Designing an antibody Fv against a Gilvibacter HMA domain

A phenylalanine lying between two closely spaced cysteines was the landmark of this site on the HMA domain-containing protein from Gilvibacter sp. SZ-19. From there the site ran along a helix rich in lysine and glutamate, across a neighbouring strand and out to an acidic tail. Every structure and change in binding described here was computed, and none was measured.

Target sequence: MASSTAVNAQTSEQELTYVKVEVKGLACPFCAYGLEKKLKETDGVKNIKINVEEGIAYLTVLKSKKPAKKMLEKIVTDAGFTPSSIVFSENPFEMKDEN

Starting Fv: VH: EVQLVESGGGLIQPGGSLRLSCVVSGFTIRFNRISWIRQAPGKGLEWVSVIQQLDATLYADSVKGRFTISRDSSQNTLYLQMNSLRAEDTAVYYCARENFYFDAWGQGTLVTVSS VL: DIQMTQSPSPLSASVGDRVTITCQASQDIRNYLNWYQQKPGKAPKLLIHDAKTLAAGVPSRFSGSGSGTDFTFTISSLQPEDIATYYCQQDYEIITTFGGGTKVEIK

Folding the sequences together gives this model.
């Protein structure tokens, strides 16, 4: 009798989701440092890029720890800015890279 | 693969000027914070300067008014213009990318300021 | 600027020893403290970020703890390849500062 062995490679699946946070009043790159630090404190955040010219923070977060929209709004407000819109996506947002 | 490569170090007399370059690859410098960090021979690490979006810059007090950080995003190159050099500026100069923390460093370029 | 005071420096230990390095900030920096390893002739390498989180690929014998002003870095069992200088660094402010470094040697 032939013995079949199913070989499953151990797969570490890291499911990510992406967040675009539009922010009014974001005009100074060094003022944005405080916003970045507050967003970084959110559990599950893996990456943050802030485009100051657009007024947009782009977050990569663990899907299992996706922050609530209201939580993100509070973080933006607590950092001294006004939240405008917050959009979640399964795919990365394209960040504008022109002047 | 992220890489940073410093160049432009050398021997210079006090009061002289020198320009360092840092060529990056594997990321664009437009949206990143990139710093110059230096280390005098046998000494610790000292942050020197940072540049980020919209050419926003900060300097350590020890270099303010003498050093200018700049970049050419089309060349993916960071610069450090060093004027009025002093003996205490002698160090290996690193460029380093900040992505929450300094997660990528170049190998450094040596600047020696000596009579 | 936020001053970072690091001790001991230098430090001699035997292979297999538990090594402890401390770092003290001049003000509360919450958990915004990172640890770097620098081997002779090389650029620094991040080991620990945010006081206690290991960077990717860093061996579990390295650990960090603390918050506020007092932070500790530990090597649970010193290996020969751990000969290096270790630096703490605060990034609570964008004007970042490093500790003076701790050179770890094998005796």
């Amino acid at each position: 009798m032939a013995s079949s062995t199913a070989v499953n490679a151990q797969t570490s699946e890291q499911e990510l989701t992406y967040v675009k946070v539009e922010v009014k009043g974001l005009a100074c790159p060094f003022c944005a440092y405080g916003l970045e630090k507050k967003l970084k404190e959110t559990d599950g955040v893996k990456n943050i890029k802030i485009n100051v010219e657009e007024g947009i923070a782009y977050l990569t977060v663990l899907k299992s720890k996706k922050p609530a929209k209201k939580m993100l709004e509070k973080i933006v407000t607590d950092a001294g800015f006004t939240p405008s819109s917050i959009v979640f996506s399964e795919n990365p947002f394209e960040m504008k890279d022109e002047n | 693969e992220v890489q940073l490569v410093e160049s432009g170090g050398g021997l210079i007399q006090p009061g002289g000027s020198l320009r360092l370059s840092c060529v990056v690859s594997g990321f664009t410098i437009r949206f990143n914070r990139i710093s110059w960090i230096r280390q005098a021979p046998g000494k610790g690490l000292e942050w020197v300067s940072v540049i980020q979006q919209l050419d926003a810059t900060l300097y350590a007090d020890s270099v303010k008014g003498r050093f200018t950080i700049s970049r050419d995003s089309s060349q993916n190159t960071l610069y450090l213009q060093m004027n009025s050099l002093r003996a205490e500026d002698t160090a290996v100069y690193y460029c380093a990318r900040e992505n929450f923390y300094f997660d990528a460093w170049g190998q450094g370029t040596l600047v020696t300021v000596s009579s | 600027d936020i001053q970072m005071t690091q001790s001991p420096s230098p430090l001699s230990a035997s292979v297999g020893d538990r090594v402890t390095i401390t770092c003290q900030a001049s003000q509360d920096i919450r958990n915004y403290l990172n640890w770097y390893q620098q081997k002779p002739g090389k650029a620094p390498k991040l080991l620990i970020h945010d006081a206690k989180t290991l960077a990717a690929g860093v061996p579990s014998r390295f650990s960090g703890s603390g918050s506020g002003t007092d932070f500790t870095f530990t090597i649970s069992s010193l290996q020969p390849e751990d000969i290096a200088t270790y630096y703490c660094q605060q990034d609570y402010e964008i004007i970042t500062t490093f500790g003076g470094g701790t050179k770890v040697e094998i005796k």

Numbering is sequential along each chain. At the start, heavy-chain CDR-H2 covered target Pro29 and that phenylalanine, Phe30. CDR-H1 and CDR-H3 lay against the strand, while the light chain faced target Tyr33, Lys37, Lys40 and Glu41 on the helix. Each variant was made from the best design so far, called the template.

1. Heavy-chain R30S was predicted to leave binding about the same. The arginine had rested on target Asp97 and hydrogen-bonded to its backbone. Serine touched target Glu98 instead, which also gained a salt bridge from heavy-chain Arg71, so one hold on the tail apparently replaced another. The template stayed as it was.

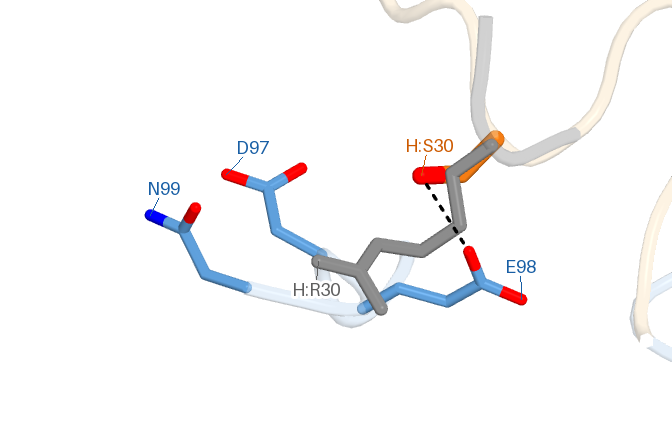
Heavy-chain R30S beside target Asp97, Glu98 and Asn99, with the old side chain gray, the new one orange and target residues blue. Only one of the repeated predictions is pictured each time, with dashes for its possible hydrogen bonds; the text counts only contacts that most of the models share.

2. Heavy-chain R30N and E98W, together with light-chain R30Y and D50Y, were predicted to impair binding severely and were dropped. No reliable pose emerged. The light-chain mutations removed the charges that had paired with target Glu41 and Lys40, a plausible cost, although this variant could not separate the four effects.

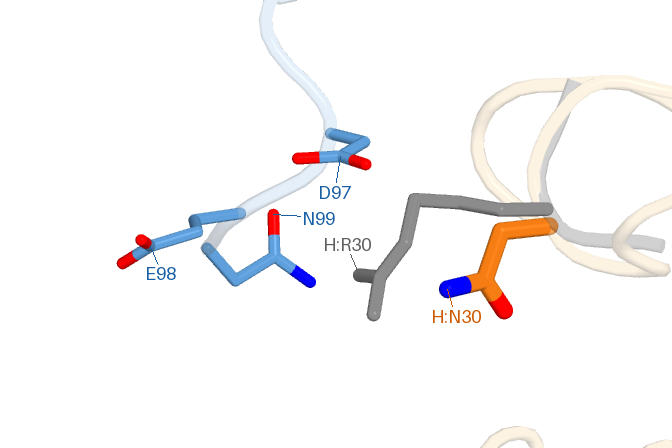
Heavy-chain R30N, laid onto the template's pose, near target Asp97, Glu98 and Asn99.

3. Light-chain R30Y alone was predicted to impair binding greatly and was also discarded. The arginine had formed a salt bridge with target Glu41, which a neutral ring cannot do. The complex could not be modelled with confidence, so either lost charge or added bulk may have been responsible.

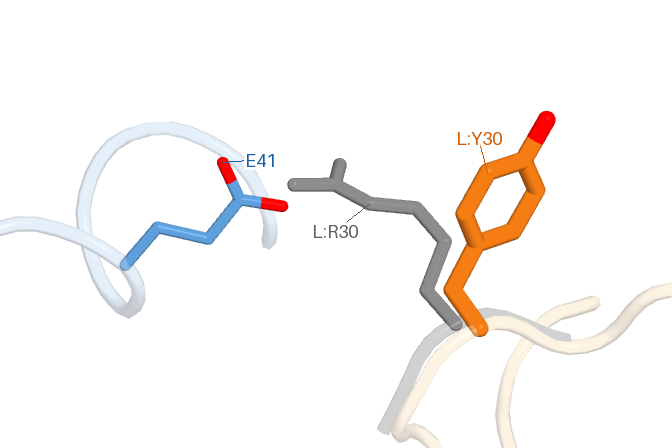
Light-chain R30Y, overlaid on the template's pose, with target Glu41.

4. Combining heavy-chain F31W, R33T and F100W with light-chain R30Q was predicted to impair binding sharply, leaving the template unchanged. The mutations removed the arginines paired with target Glu36 and Glu41 and enlarged both rings lying against the strand. Without a dependable structure or separate tests, no single cause could be assigned.

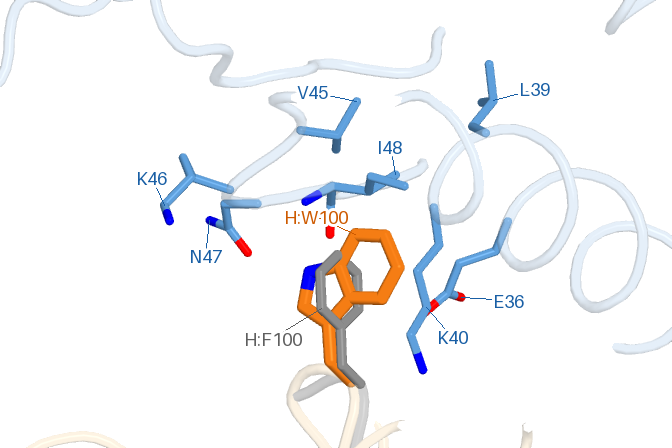
Heavy-chain F100W, placed in the template's pose, among target Glu36, Lys40, Lys46, Asn47 and Ile48.

5. Heavy-chain A56R was predicted to impair binding heavily and was rejected. Alanine's methyl group had sat against target Pro29 and Phe30. The variant's placement was uncertain, but a long, charged side chain probably fitted poorly against this close, nonpolar patch.

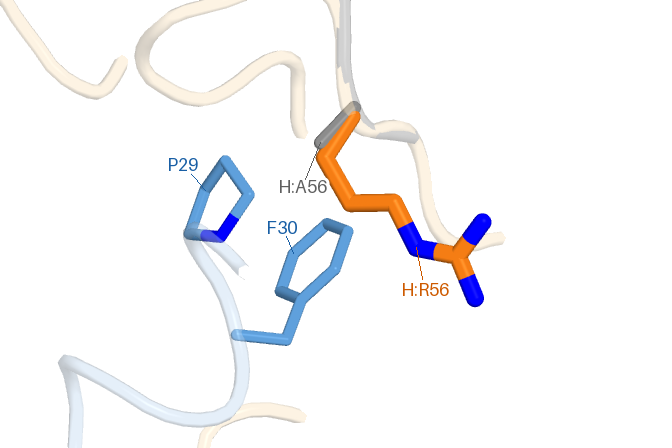
Heavy-chain A56R, superimposed on the template's pose, at target Pro29 and Phe30.

6. Light-chain Y32H was predicted to improve binding greatly, and this variant became the template. Like tyrosine, histidine lay against target Lys37 and Glu41 and hydrogen-bonded to the glutamate. The gains came elsewhere: target Lys40 acquired a salt bridge with light-chain Asp91 and a hydrogen bond with the backbone of heavy-chain Phe100, while heavy-chain Gln53 reached target Pro29. The smaller ring may have let the helix settle closer.

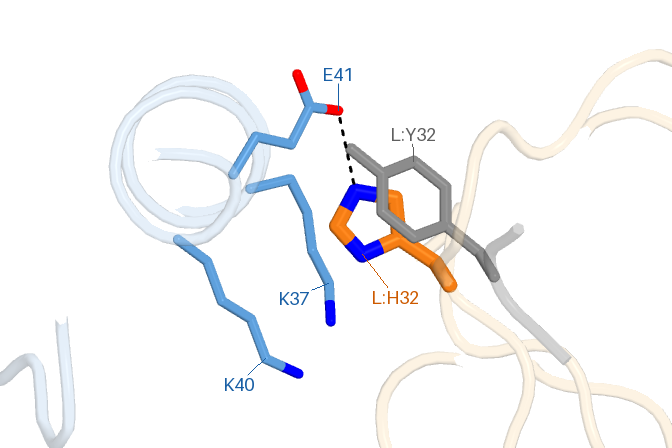
Light-chain Y32H with target Lys37, Lys40 and Glu41.

7. With heavy-chain F100G, binding was predicted to improve, and the mutation was carried forward. The phenylalanine had touched target Lys40 and the stretch from Val45 to Ile48. Glycine kept only the backbone hydrogen bond to Lys40, and light-chain Asp91 lost its salt bridge to that lysine. These losses did not explain the gain, though a bulky ring may have been awkward in such polar surroundings.

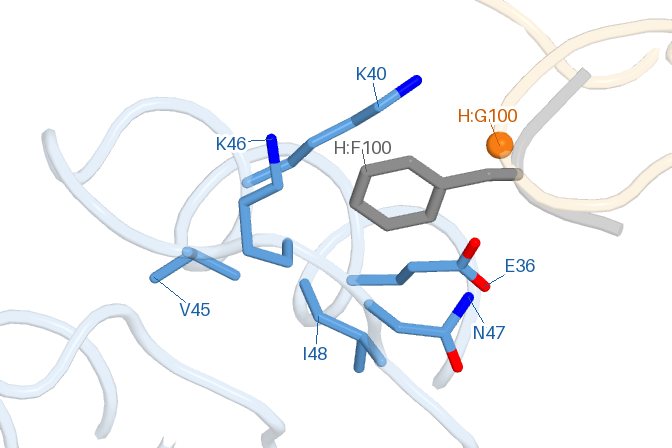
Heavy-chain F100G beside target Glu36, Lys40 and Val45 through Ile48.

8. Heavy-chain F31R and Q52Y plus light-chain R30H and E93W were predicted to impair binding strongly and were not kept. Heavy-chain Arg31 formed salt bridges with target Glu54 and Asp97 but gave up packing on Asn51, Met95 and Glu98. Heavy-chain Tyr52 added contact with target Tyr33, which light-chain Trp93 only grazed. Light-chain His30 held target Glu41 by a hydrogen bond in place of a salt bridge, and heavy-chain Gly100 lost its bond to target Lys40. The losses presumably outweighed the gains, but blame could not be divided.

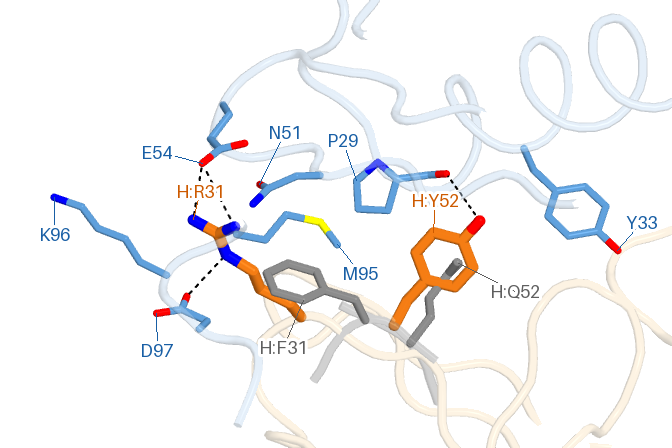
Heavy-chain F31R and Q52Y with target Pro29, Tyr33, Asn51, Glu54, Met95 and Asp97.

9. For heavy-chain F31L, predicted binding was essentially unchanged, and the template retained phenylalanine. Leucine still touched target Asn51 but no longer reached Met95, Asp97 or Glu98, suggesting that the ring's packing on the tail contributed little.

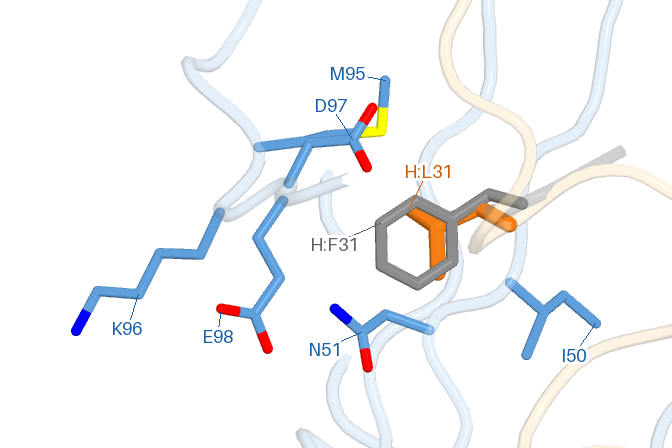
Heavy-chain F31L near target Asn51 and Met95 through Glu98.

10. Heavy-chain E98D was predicted to impair binding severely and was set aside. Glutamate had only brushed target Tyr33 and Lys37, and aspartate made no lasting contact, so direct interactions hardly explained the effect. However, the backbone hydrogen bond to target Lys40 moved from heavy-chain Gly100 to Asn99, and CDR-H2 lost some packing on target Pro29 and Val52. The longer side chain may have supported the shape of CDR-H3.

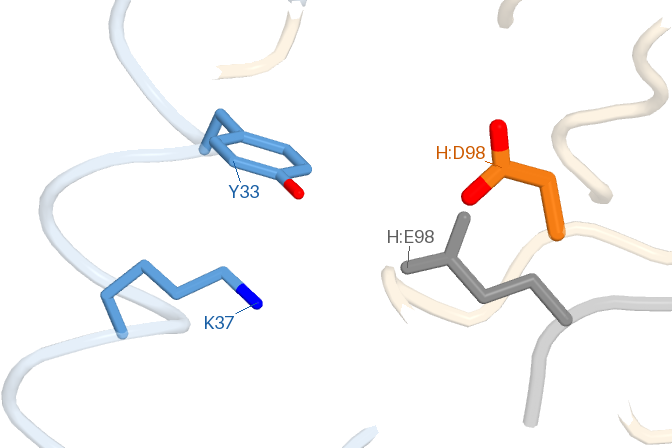
Heavy-chain E98D with target Tyr33 and Lys37.

11. Introducing heavy-chain Q52D was predicted to impair binding, so glutamine stayed. It had rested on target Pro29, whereas aspartate lay against target Phe30 and hydrogen-bonded to its backbone. Heavy-chain Arg33 and Val50 also met that ring, but heavy-chain Gln53 lost its bond to the backbone of target Ile50. The Fv seemed to have shifted toward the phenylalanine at the strand's expense.

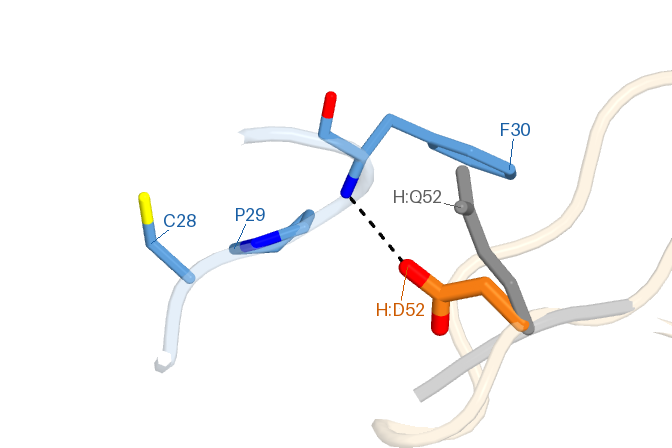
Heavy-chain Q52D at target Cys28, Pro29 and Phe30, with the template laid onto the new pose.

12. Heavy-chain L54N and G100P with light-chain R30K and D91M were predicted to impair binding drastically and went no further. No trustworthy pose was obtained. In the template, heavy-chain Leu54 had covered target Pro29, Val52 and Glu53, and light-chain Asp91 had paired with target Lys37. Disturbing either contact, or stiffening CDR-H3 with proline, could have contributed.

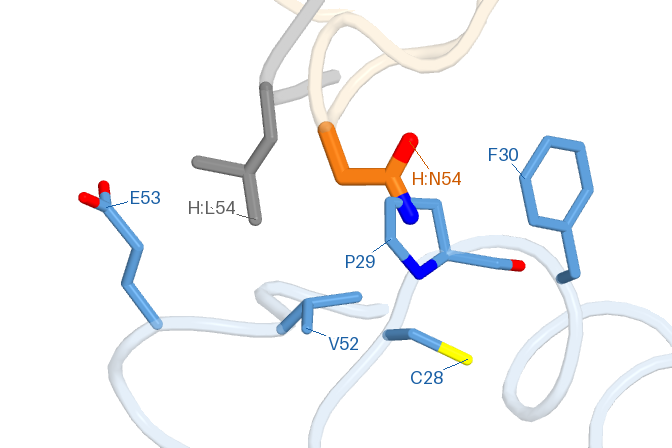
Heavy-chain L54N, set onto the template's pose, near target Pro29, Phe30, Val52 and Glu53.

13. Heavy-chain G100N with light-chain D50Q, E93T and I94L was predicted to improve binding, and all four entered the template. Heavy-chain Asn100 kept the backbone bond to target Lys40 and added hydrogen bonds to target Glu36, Asn47 and the Ile48 backbone. Light-chain Gln50 exchanged a salt bridge with target Lys40 for packing and a bond to its backbone, while light-chain Asp91 took up the charge. Light-chain Leu94 reached target Phe30 as well as Tyr33, and light-chain Thr93 remained peripheral. One possible cost was that light-chain Arg30 approached the like-charged target Lys37. The new polar network was a plausible source of the gain, but no mutation was tested alone.

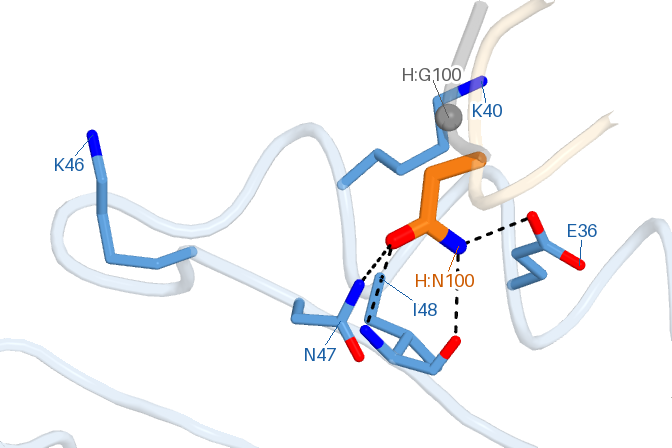
Heavy-chain G100N among target Glu36, Lys40, Asn47 and Ile48.

14. Heavy-chain T57I made no appreciable difference to predicted binding and was not adopted. Both side chains merely skimmed target Phe30. Heavy-chain Leu54 and Leu58 gained packing on target Val52 and Phe30 respectively, perhaps offset by light-chain Arg30 nearing target Lys38.

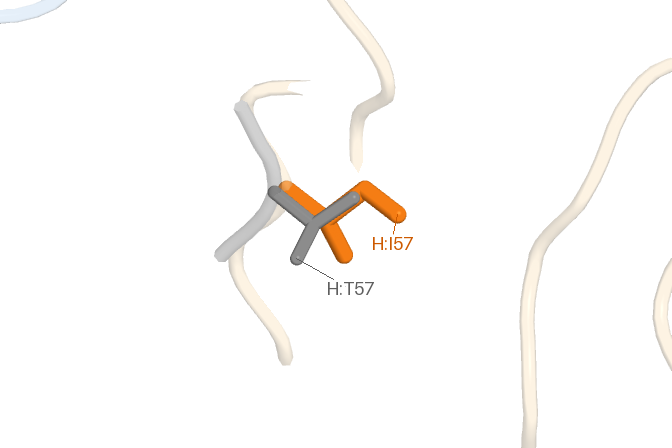
Heavy-chain T57I, with no target residue close enough to be drawn.

15. Light-chain H32W was predicted to impair binding, so histidine remained. Tryptophan preserved the contacts with target Lys37 and Glu41 and also touched Lys40, while light-chain Asp91 regained target Lys37. Yet heavy-chain Arg30, Asn99 and Asn100 lost polar links to target Asp97, Lys49 and Glu36 respectively. As with tyrosine, a larger ring here may have kept the rest of the Fv from seating well.

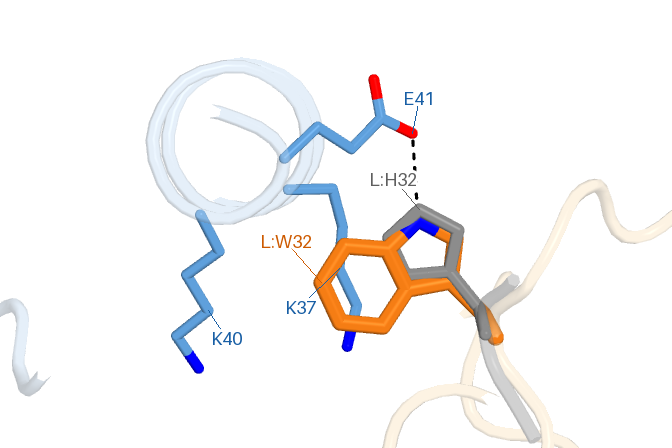
Light-chain H32W against target Lys37, Lys40 and Glu41.

16. On its own, heavy-chain R33T was predicted to impair binding and was not retained. Arginine had lain against target Tyr33 and formed a salt bridge with target Glu36. Threonine, short and uncharged, made no stable contact, and heavy-chain Asn99 lost its hydrogen bond to target Lys49. Both reach and charge probably mattered.

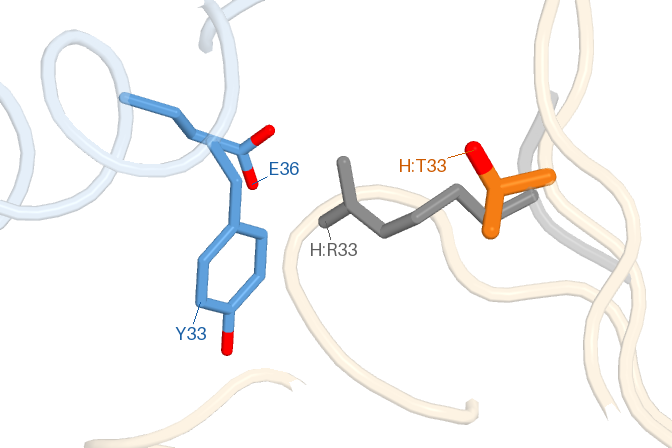
Heavy-chain R33T with target Tyr33 and Glu36.

The best design overall was variant 13, carrying heavy-chain F100N (by way of glycine) and light-chain Y32H, D50Q, E93T and I94L. It was predicted to bind far better than the starting Fv, and its interface was modelled with confidence.

Final Fv: VH: EVQLVESGGGLIQPGGSLRLSCVVSGFTIRFNRISWIRQAPGKGLEWVSVIQQLDATLYADSVKGRFTISRDSSQNTLYLQMNSLRAEDTAVYYCARENNYFDAWGQGTLVTVSS VL: DIQMTQSPSPLSASVGDRVTITCQASQDIRNHLNWYQQKPGKAPKLLIHQAKTLAAGVPSRFSGSGSGTDFTFTISSLQPEDIATYYCQQDYTLITTFGGGTKVEIK

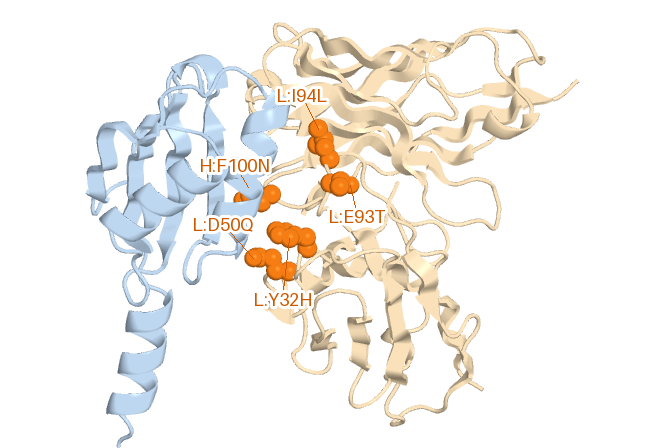
The final complex, with the target pale blue, the binder pale orange and side chains differing from the start as orange spheres.

Along the target's charged helix, the predictions favored compact polar residues flanked by long, positive ones. Heavy-chain Arg33 paired with target Glu36 and light-chain Arg30 with target Glu41, while light-chain Asp91 met target Lys40. Histidine suited light-chain position 32 better than either larger ring. At heavy-chain position 100, glycine outperformed phenylalanine, and asparagine, tested only in combination, linked the target's helix and strand. Around target Pro29 and Phe30, the preferred design used uncharged side chains: heavy-chain Gln52, Leu54 and the small Ala56, with light-chain Leu94.

The predictions argued against replacing the helix-facing arginines, putting charged residues at heavy-chain positions 52 or 56, or shortening heavy-chain Glu98 despite its scant contact. They were more tolerant at heavy-chain positions 30 and 31, near the target's tail, and at the peripheral position 57. Overall, they favored side chains that preserved the fit across both helix and strand over those that simply added local contact.